# Mutating a minibinder against a Paenibacillus UspA domain-containing protein

Target sequence: MNTESIMVCVYYGPTGERLIKRGIRLSQLLNCPLYVLRVDTVPDEELDMDEVRYVSVWKKMVEEAGGEFINKECKDRKIADAIIKVAEEKKITQLVLGQSGQTLWQQMTKGSLVNNLLNRVGAIDIHIVAVKRSVDQLEETHEQGVKAYLVRSGDTFHLSEAPEGKDVREGVFFKDLHTEFECGLFKMEVEGSYIYAKINRGKVTDSSVITGKVKK

Starting minibinder: MSKELYEFIVKLYGIIDKAKDEFEKFSDEELYFTITAFYDNGKLKHRLKVYDDDDKLLNEYDQQ

All structures and binding outcomes described here were predicted by computer rather than measured.

## Phe33 to Gln, Ile35 to Phe

Predicted affinity went down for the mutant combining phenylalanine 33 to glutamine and isoleucine 35 to phenylalanine. The original residues, in the binder's first strand, made backbone hydrogen bonds with target Ile128 and Ile126, and Phe33 rested against target Ala130. The mutant could not be placed reliably, but a polar swap alongside a bulkier one may have unsettled this strand pairing.

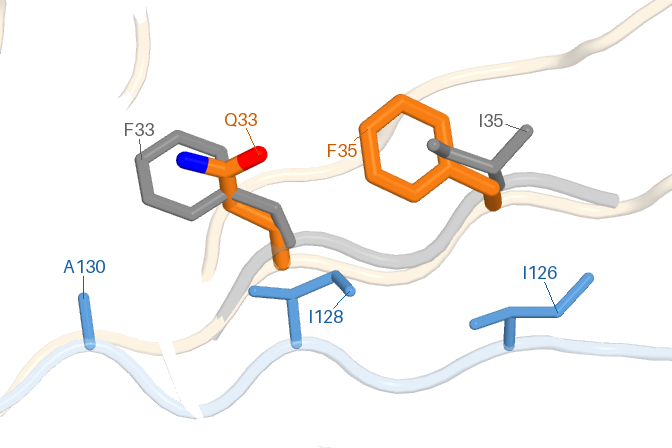
Phe33 to Gln and Ile35 to Phe, with old side chains gray, new ones orange, and target Ile126, Ile128 and Ala130 blue. Only one of the repeated predictions is pictured each time, with dashes for its possible hydrogen bonds; the text follows the consensus of the predictions, so the two can differ.

## Asp17 to Glu, Glu24 to Leu

Introducing aspartate 17 to glutamate and glutamate 24 to leucine raised predicted binding, making this the running best. In the binder's helix, position 17 traded a hydrogen bond to target Gln99 for a salt bridge with target Arg133. Position 24 gave up its own bridge to that arginine and packed against target Val131 and Lys132. Perhaps the longer Glu17 took over the charge pairing while leucine added nonpolar contact.

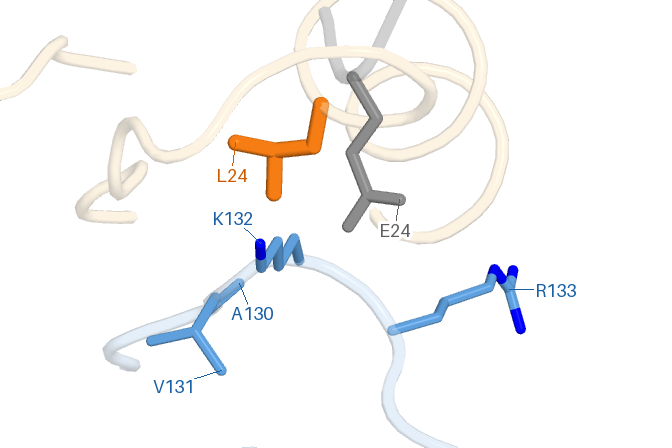
Glu24 to Leu beside target Ala130, Val131, Lys132 and Arg133.

## Glu30 to Met, Tyr39 to Met

Glutamate 30 to methionine and tyrosine 39 to methionine, applied together, yielded a looser predicted binder. Loop residue Glu30 had formed a salt bridge with target Arg18, and Tyr39, in the first strand, a hydrogen bond with target Asn115. Methionine is a poor substitute in either role, though no dependable model of the complex emerged to confirm that explanation.

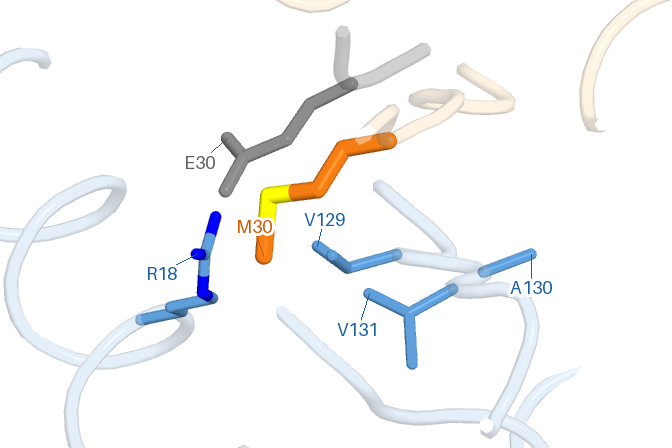
Glu30 to Met near target Arg18, Val129 and Val131.

## Ile35 to Val, Asp55 to Ala

Basically, isoleucine 35 to valine with aspartate 55 to alanine pushed predicted binding downward. Val35 kept the backbone bond to target Ile126, but loop position 55 lost its salt bridges with target Arg22 and Arg25. The missing charge was a plausible cause, although the smaller valine could also have contributed.

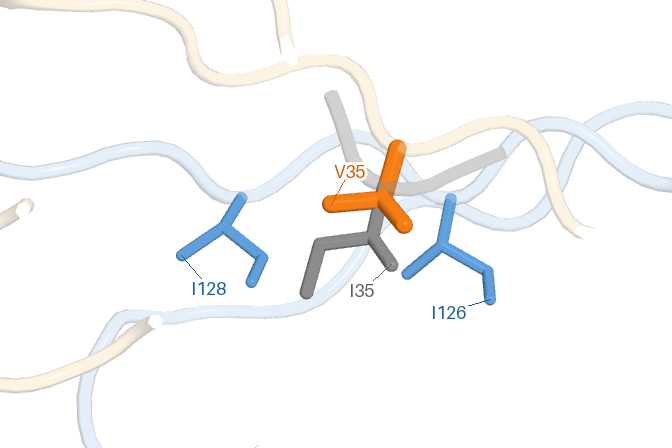
Ile35 to Val beside target Ile126 and Ile128.

## Lys20 to Leu, Leu44 to Arg

Predicted affinity fell sharply with lysine 20 to leucine and leucine 44 to arginine. From the helix, Lys20 had hydrogen-bonded to target Gln99 and leaned on target Ala130, while Leu44, in the second strand, only grazed target Leu118. The mutant's placement was uncertain, so the loss of a hydrogen-bond donor and the new charge near a nonpolar residue both remained suspects.

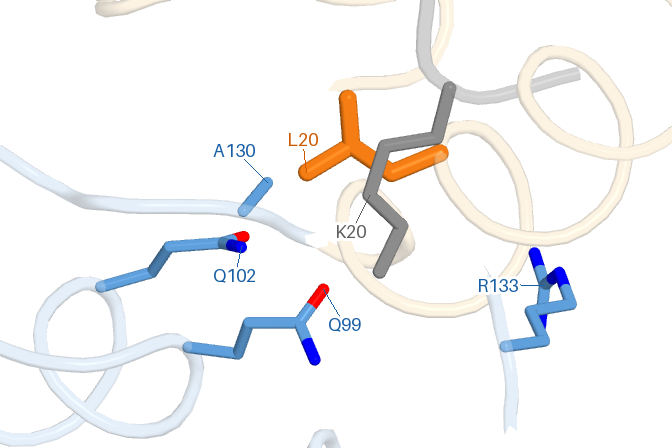
Lys20 to Leu, overlaid on the earlier pose, near target Gln99, Ala130 and Arg133.

## Tyr13 to Asn, Lys20 to Glu

Introducing tyrosine 13 to asparagine and lysine 20 to glutamate lowered modelled binding and left no trustworthy bound structure. Helix residue Tyr13 had touched target Gln102 and His178 and hydrogen-bonded to the backbone of target Thr103. Asparagine may have been too short to do the same, and glutamate cannot normally replace lysine as a donor to target Gln99.

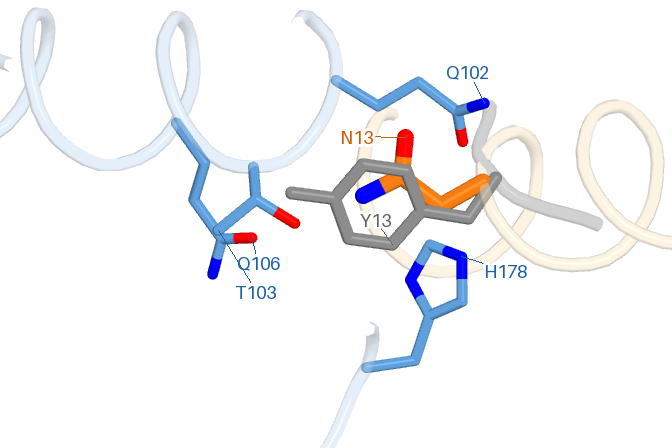
Tyr13 to Asn, overlaid on the earlier pose, near target Gln102, Thr103 and His178.

## Thr34 to Ile, Thr36 to Ser

Applied to the first strand, threonine 34 to isoleucine and threonine 36 to serine yielded a tighter predicted binder, which became the running best. Ile34 still lay against target Asp125 and His127, though without threonine's hydrogen bond to the histidine, and Ser36 kept the bond to that aspartate. Binder Tyr39 also lost its hydrogen bond to target Asn115. The contacts did not explain the gain, though isoleucine may have buried more nonpolar surface.

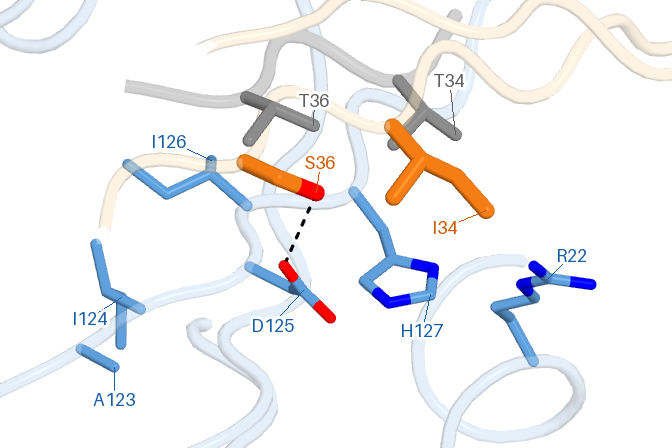
Thr34 to Ile and Thr36 to Ser across from target Asp125, Ile126 and His127.

## Leu24 to Phe, Tyr32 to Ile

Leucine 24 to phenylalanine with tyrosine 32 to isoleucine pushed predicted binding strongly upward, and both were carried forward. Phe24 spread across target Ala130, Val131 and Lys132, adding a backbone hydrogen bond to the lysine. In the first strand, Ile32 preserved the packing against target Arg22 and Val129.

The binder also shifted. Its Met1 met target Asn119, its Leu5 met target Leu118, and its Asp28 formed a salt bridge with target Lys132, while its Asp55 lost the bridge to target Arg22. The broad ring may have suited this patch better than leucine, but neither mutation was tested alone.

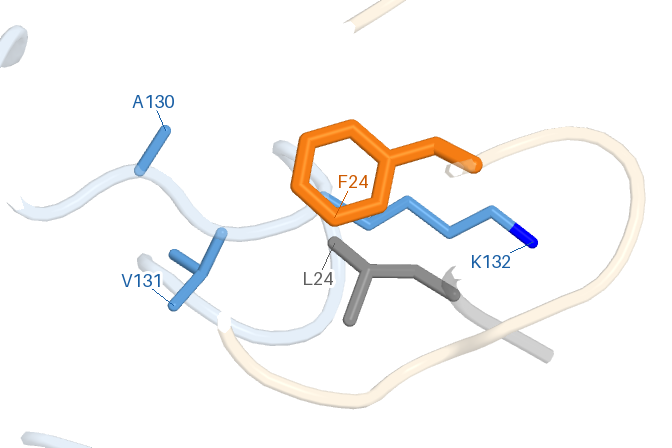
Leu24 to Phe against target Ala130, Val131 and Lys132.

## Tyr6 to Arg, Ala37 to Pro

Computed affinity dropped steeply for tyrosine 6 to arginine with alanine 37 to proline. Helix position 6, previously without a stable contact, now brushed target Thr109, Lys110 and Gly111, bringing two positive charges near each other. Proline, which has no backbone amide hydrogen, lost the strand's bond to target Ile124 and rested on target Ala123 instead. This mutant alone could not separate the two effects.

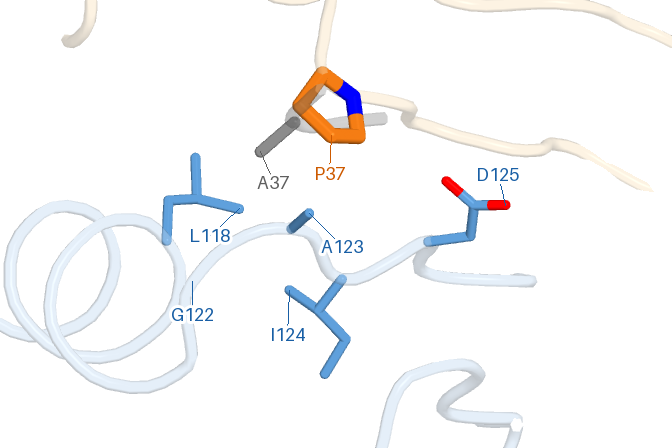
Ala37 to Pro near target Ala123, Ile124 and Asp125.

## Lys18 to Arg, Ala37 to Pro

Introducing lysine 18 to arginine and alanine 37 to proline left predicted binding about the same, and the running best stayed. The binder's helix position 18 had no lasting target contact with either side chain. Pro37 again exchanged the bond to target Ile124 for contact with target Ala123. That bond therefore looked dispensable, suggesting that the previous drop came from binder Arg6 or its combination with proline.

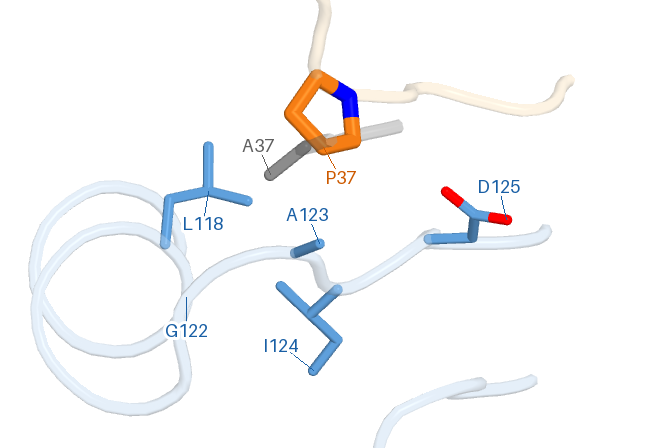
Ala37 to Pro with target Gly122, Ala123 and Ile124.

## Lys49 to Arg, Asn59 to Arg

Lysine 49 to arginine and asparagine 59 to arginine, applied to the second and third strands, yielded a looser predicted binder. Neither position steadily touched the target before or after, so direct contacts offered no explanation. Elsewhere, binder Met1 and Glu30 lost their packing against target Asn119 and Arg18, hinting at an indirect effect.

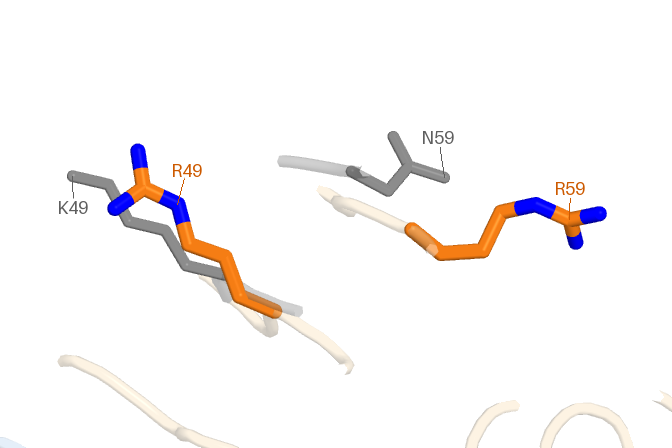
Lys49 to Arg and Asn59 to Arg, with no target residue close enough to draw.

## Tyr13 to His, Glu29 to Thr

Basically, tyrosine 13 to histidine with glutamate 29 to threonine pushed modelled binding downward. Position 13 moved from target Thr109 to Trp105, and loop position 29 lost a faint contact with target Ala130. The helix gained other contacts, but binder Ile35 and Tyr39 parted from target Leu118 and Ala123, which may have outweighed them.

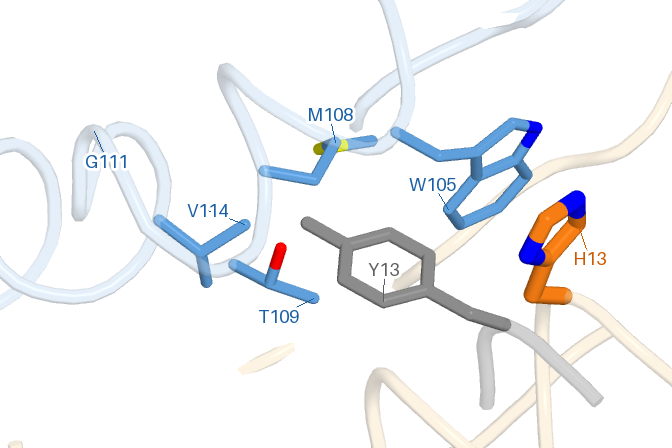
Tyr13 to His among target Trp105, Met108 and Thr109.

## Ile16 to Met, Ser36 to Asn

Predicted affinity was much lower with isoleucine 16 to methionine and serine 36 to asparagine. Helix residue Ile16 had only skimmed target Ile128, whereas the longer methionine packed against target Gln99, Trp105 and Ile128. Asn36 kept the hydrogen bond to target Asp125. However, binder Asp28 lost its salt bridge with target Lys132, and binder Glu30 its packing against target Arg18. Accommodating the new side chains may have cost the loop its fit.

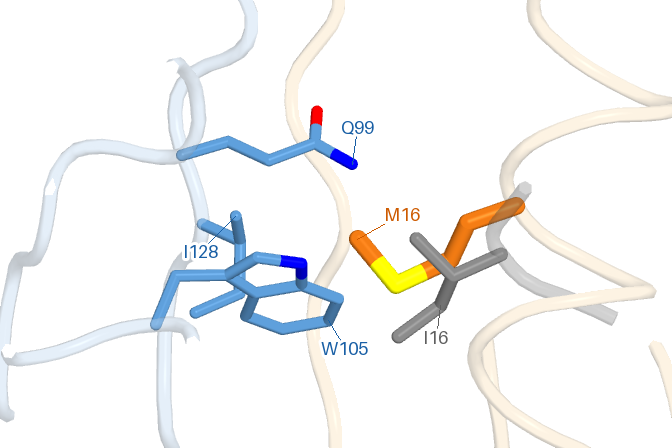
Ile16 to Met beside target Gln99, Trp105 and Ile128.

## Glu30 to Asp, Phe33 to Trp

Introducing glutamate 30 to aspartate and phenylalanine 33 to tryptophan greatly lowered predicted binding. The shorter Asp30 kept the salt bridge with target Arg18 but no longer packed against it or target Val129. Trp33 preserved the strand pairing and added contact with target Ile128. The binder shifted, possibly to make room for the larger ring, and its Lys20 and Ile35 lost their hold on target Gln99 and Leu118.

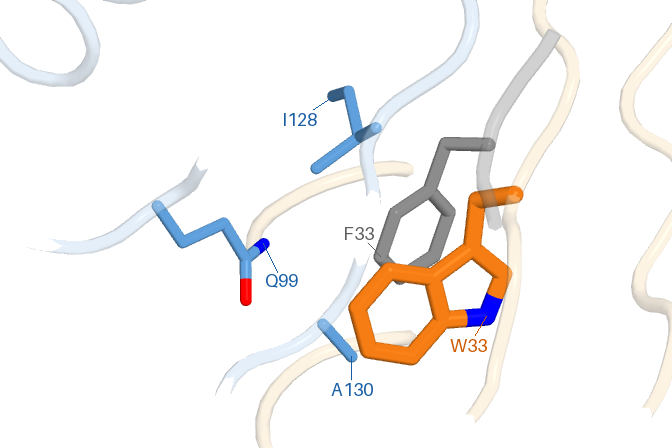
Phe33 to Trp near target Gln99, Ile128 and Ala130, with the old binder overlaid on the new pose.

## Tyr13 to Gln, His46 to Asn

Tyrosine 13 to glutamine and histidine 46 to asparagine, applied together, yielded a far looser predicted binder. Gln13 touched target Trp105 instead of Thr109. In the second strand, Asn46 lost histidine's contact with target Leu118, and binder Leu5 and Ile35 came away from it too. Uncovering that hydrophobic side chain was a likely contributor.

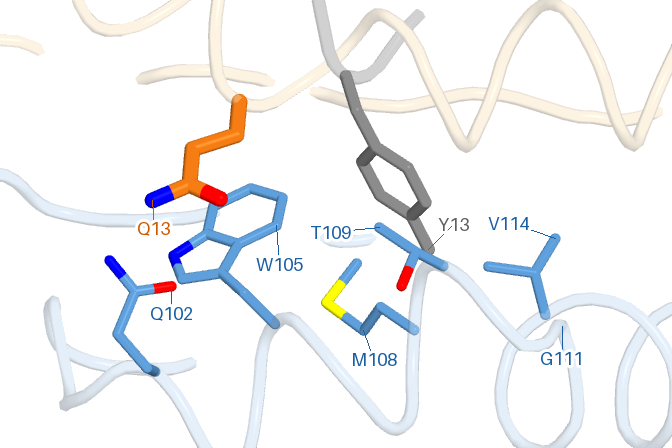
Tyr13 to Gln near target Gln102, Trp105 and Thr109.

## Tyr13 to Leu, Phe24 to Gln

Tyrosine 13 to leucine with phenylalanine 24 to glutamine pushed computed binding sharply downward. Leu13 met target Gln102 instead of Thr109, while Gln24 still touched target Lys132 but lost the backbone bond to it and the packing against target Ala130 and Val131. The binder moved, drawing its Leu5 and Ile35 off target Leu118. This fit the idea that position 24 benefited from a broad nonpolar face, without isolating it.

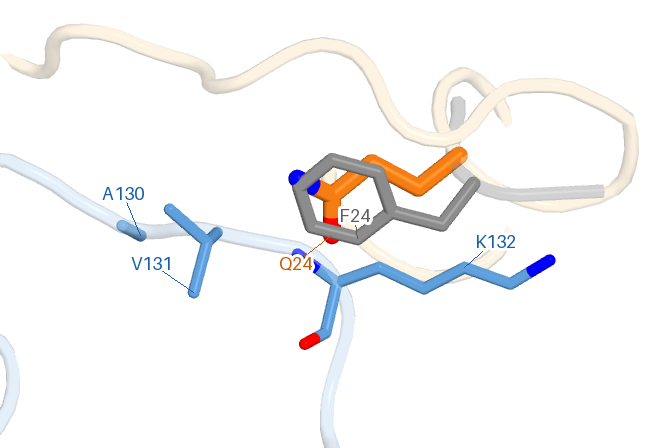
Phe24 to Gln beside target Ala130, Val131 and Lys132, with the old binder overlaid on the new pose.

## Ser27 to Gly, Leu44 to Ile

Predicted affinity fell a long way with serine 27 to glycine and leucine 44 to isoleucine. Loop position 27 still only grazed target Lys132, but neighboring Asp28 lost its salt bridge to that lysine. Ile44 lacked leucine's contact with target Gly122, and binder Leu5 left target Leu118. Glycine may have loosened the loop, or isoleucine's different branching may have fit poorly.

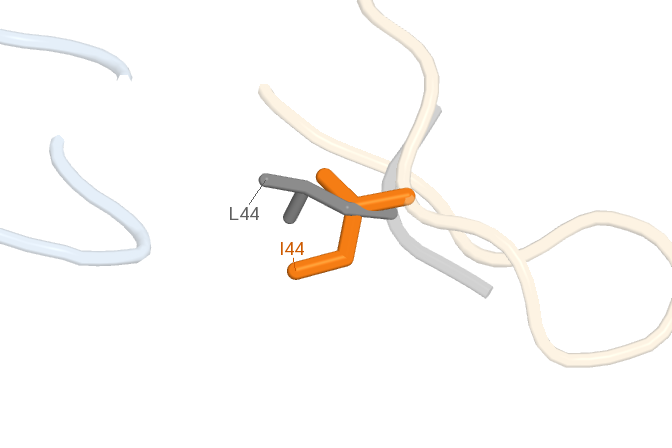
Leu44 to Ile, with the old binder overlaid on the new pose and no target residue close enough to draw.

## Tyr13 to Phe, Asp28 to Asn

Introducing tyrosine 13 to phenylalanine and aspartate 28 to asparagine lowered expected binding. Phe13 touched target Trp105 and Met108 as well as Thr109, but neutral Asn28 could not keep the salt bridge with target Lys132. Binder Ser36 and Ala37 also lost their hydrogen bonds to target Asp125 and Ile124. The extra packing apparently did not cover these losses.

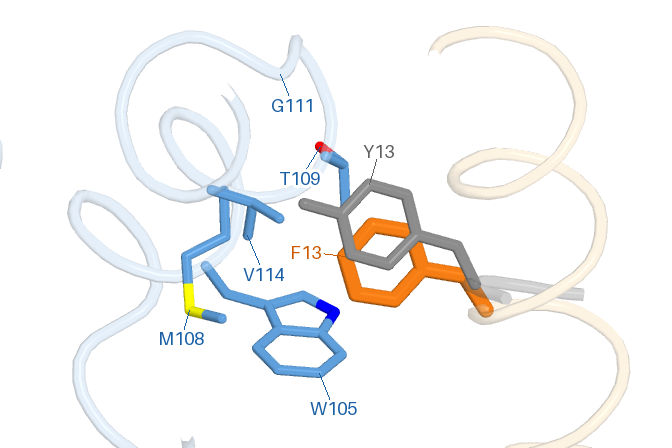
Tyr13 to Phe among target Trp105, Met108 and Thr109.

## The overall best and what the predictions favored

The best design was the mutant that introduced Phe24 and Ile32, having inherited Glu17, Ile34 and Ser36. It was predicted to bind far better than the starting design, with a confidently modelled interface.

Final sequence: MSKELYEFIVKLYGIIEKAKDEFFKFSDEELIFIISAFYDNGKLKHRLKVYDDDDKLLNEYDQQ

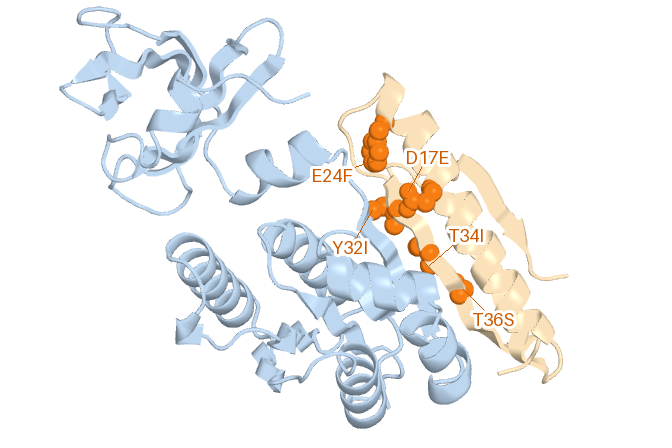
The final complex, with the target pale blue, the binder pale orange and side chains that differ from the start as orange spheres.

The predictions favored a binder that paired with the target's strand, using the backbones of Leu31, Phe33, Ile35 and Ala37 against target Ala130, Ile128, Ile126 and Ile124. The bond at position 37 appeared expendable. Along that strand, the preferred side chains were isoleucines at 32 and 34 and a small hydrogen-bonding residue at 36, facing target Asp125.

In the helix, they favored a large aromatic at 24 against target Ala130 to Lys132, and a lysine at 20 to reach target Gln99. The loop did best with acids, Asp28 for target Lys132 and the longer Glu30 for target Arg18. Binder Leu5, Ile9, Ile35 and His46 supplied a largely nonpolar cover for target Leu118.

Because mutations came in pairs, these single-position preferences remain inferences. The predictions argued against neutralizing the loop acids, enlarging positions 33 or 35, placing arginine at 6, replacing Tyr13 or Leu44, and adding local contacts at the expense of the loop's salt bridges or the packing around target Leu118.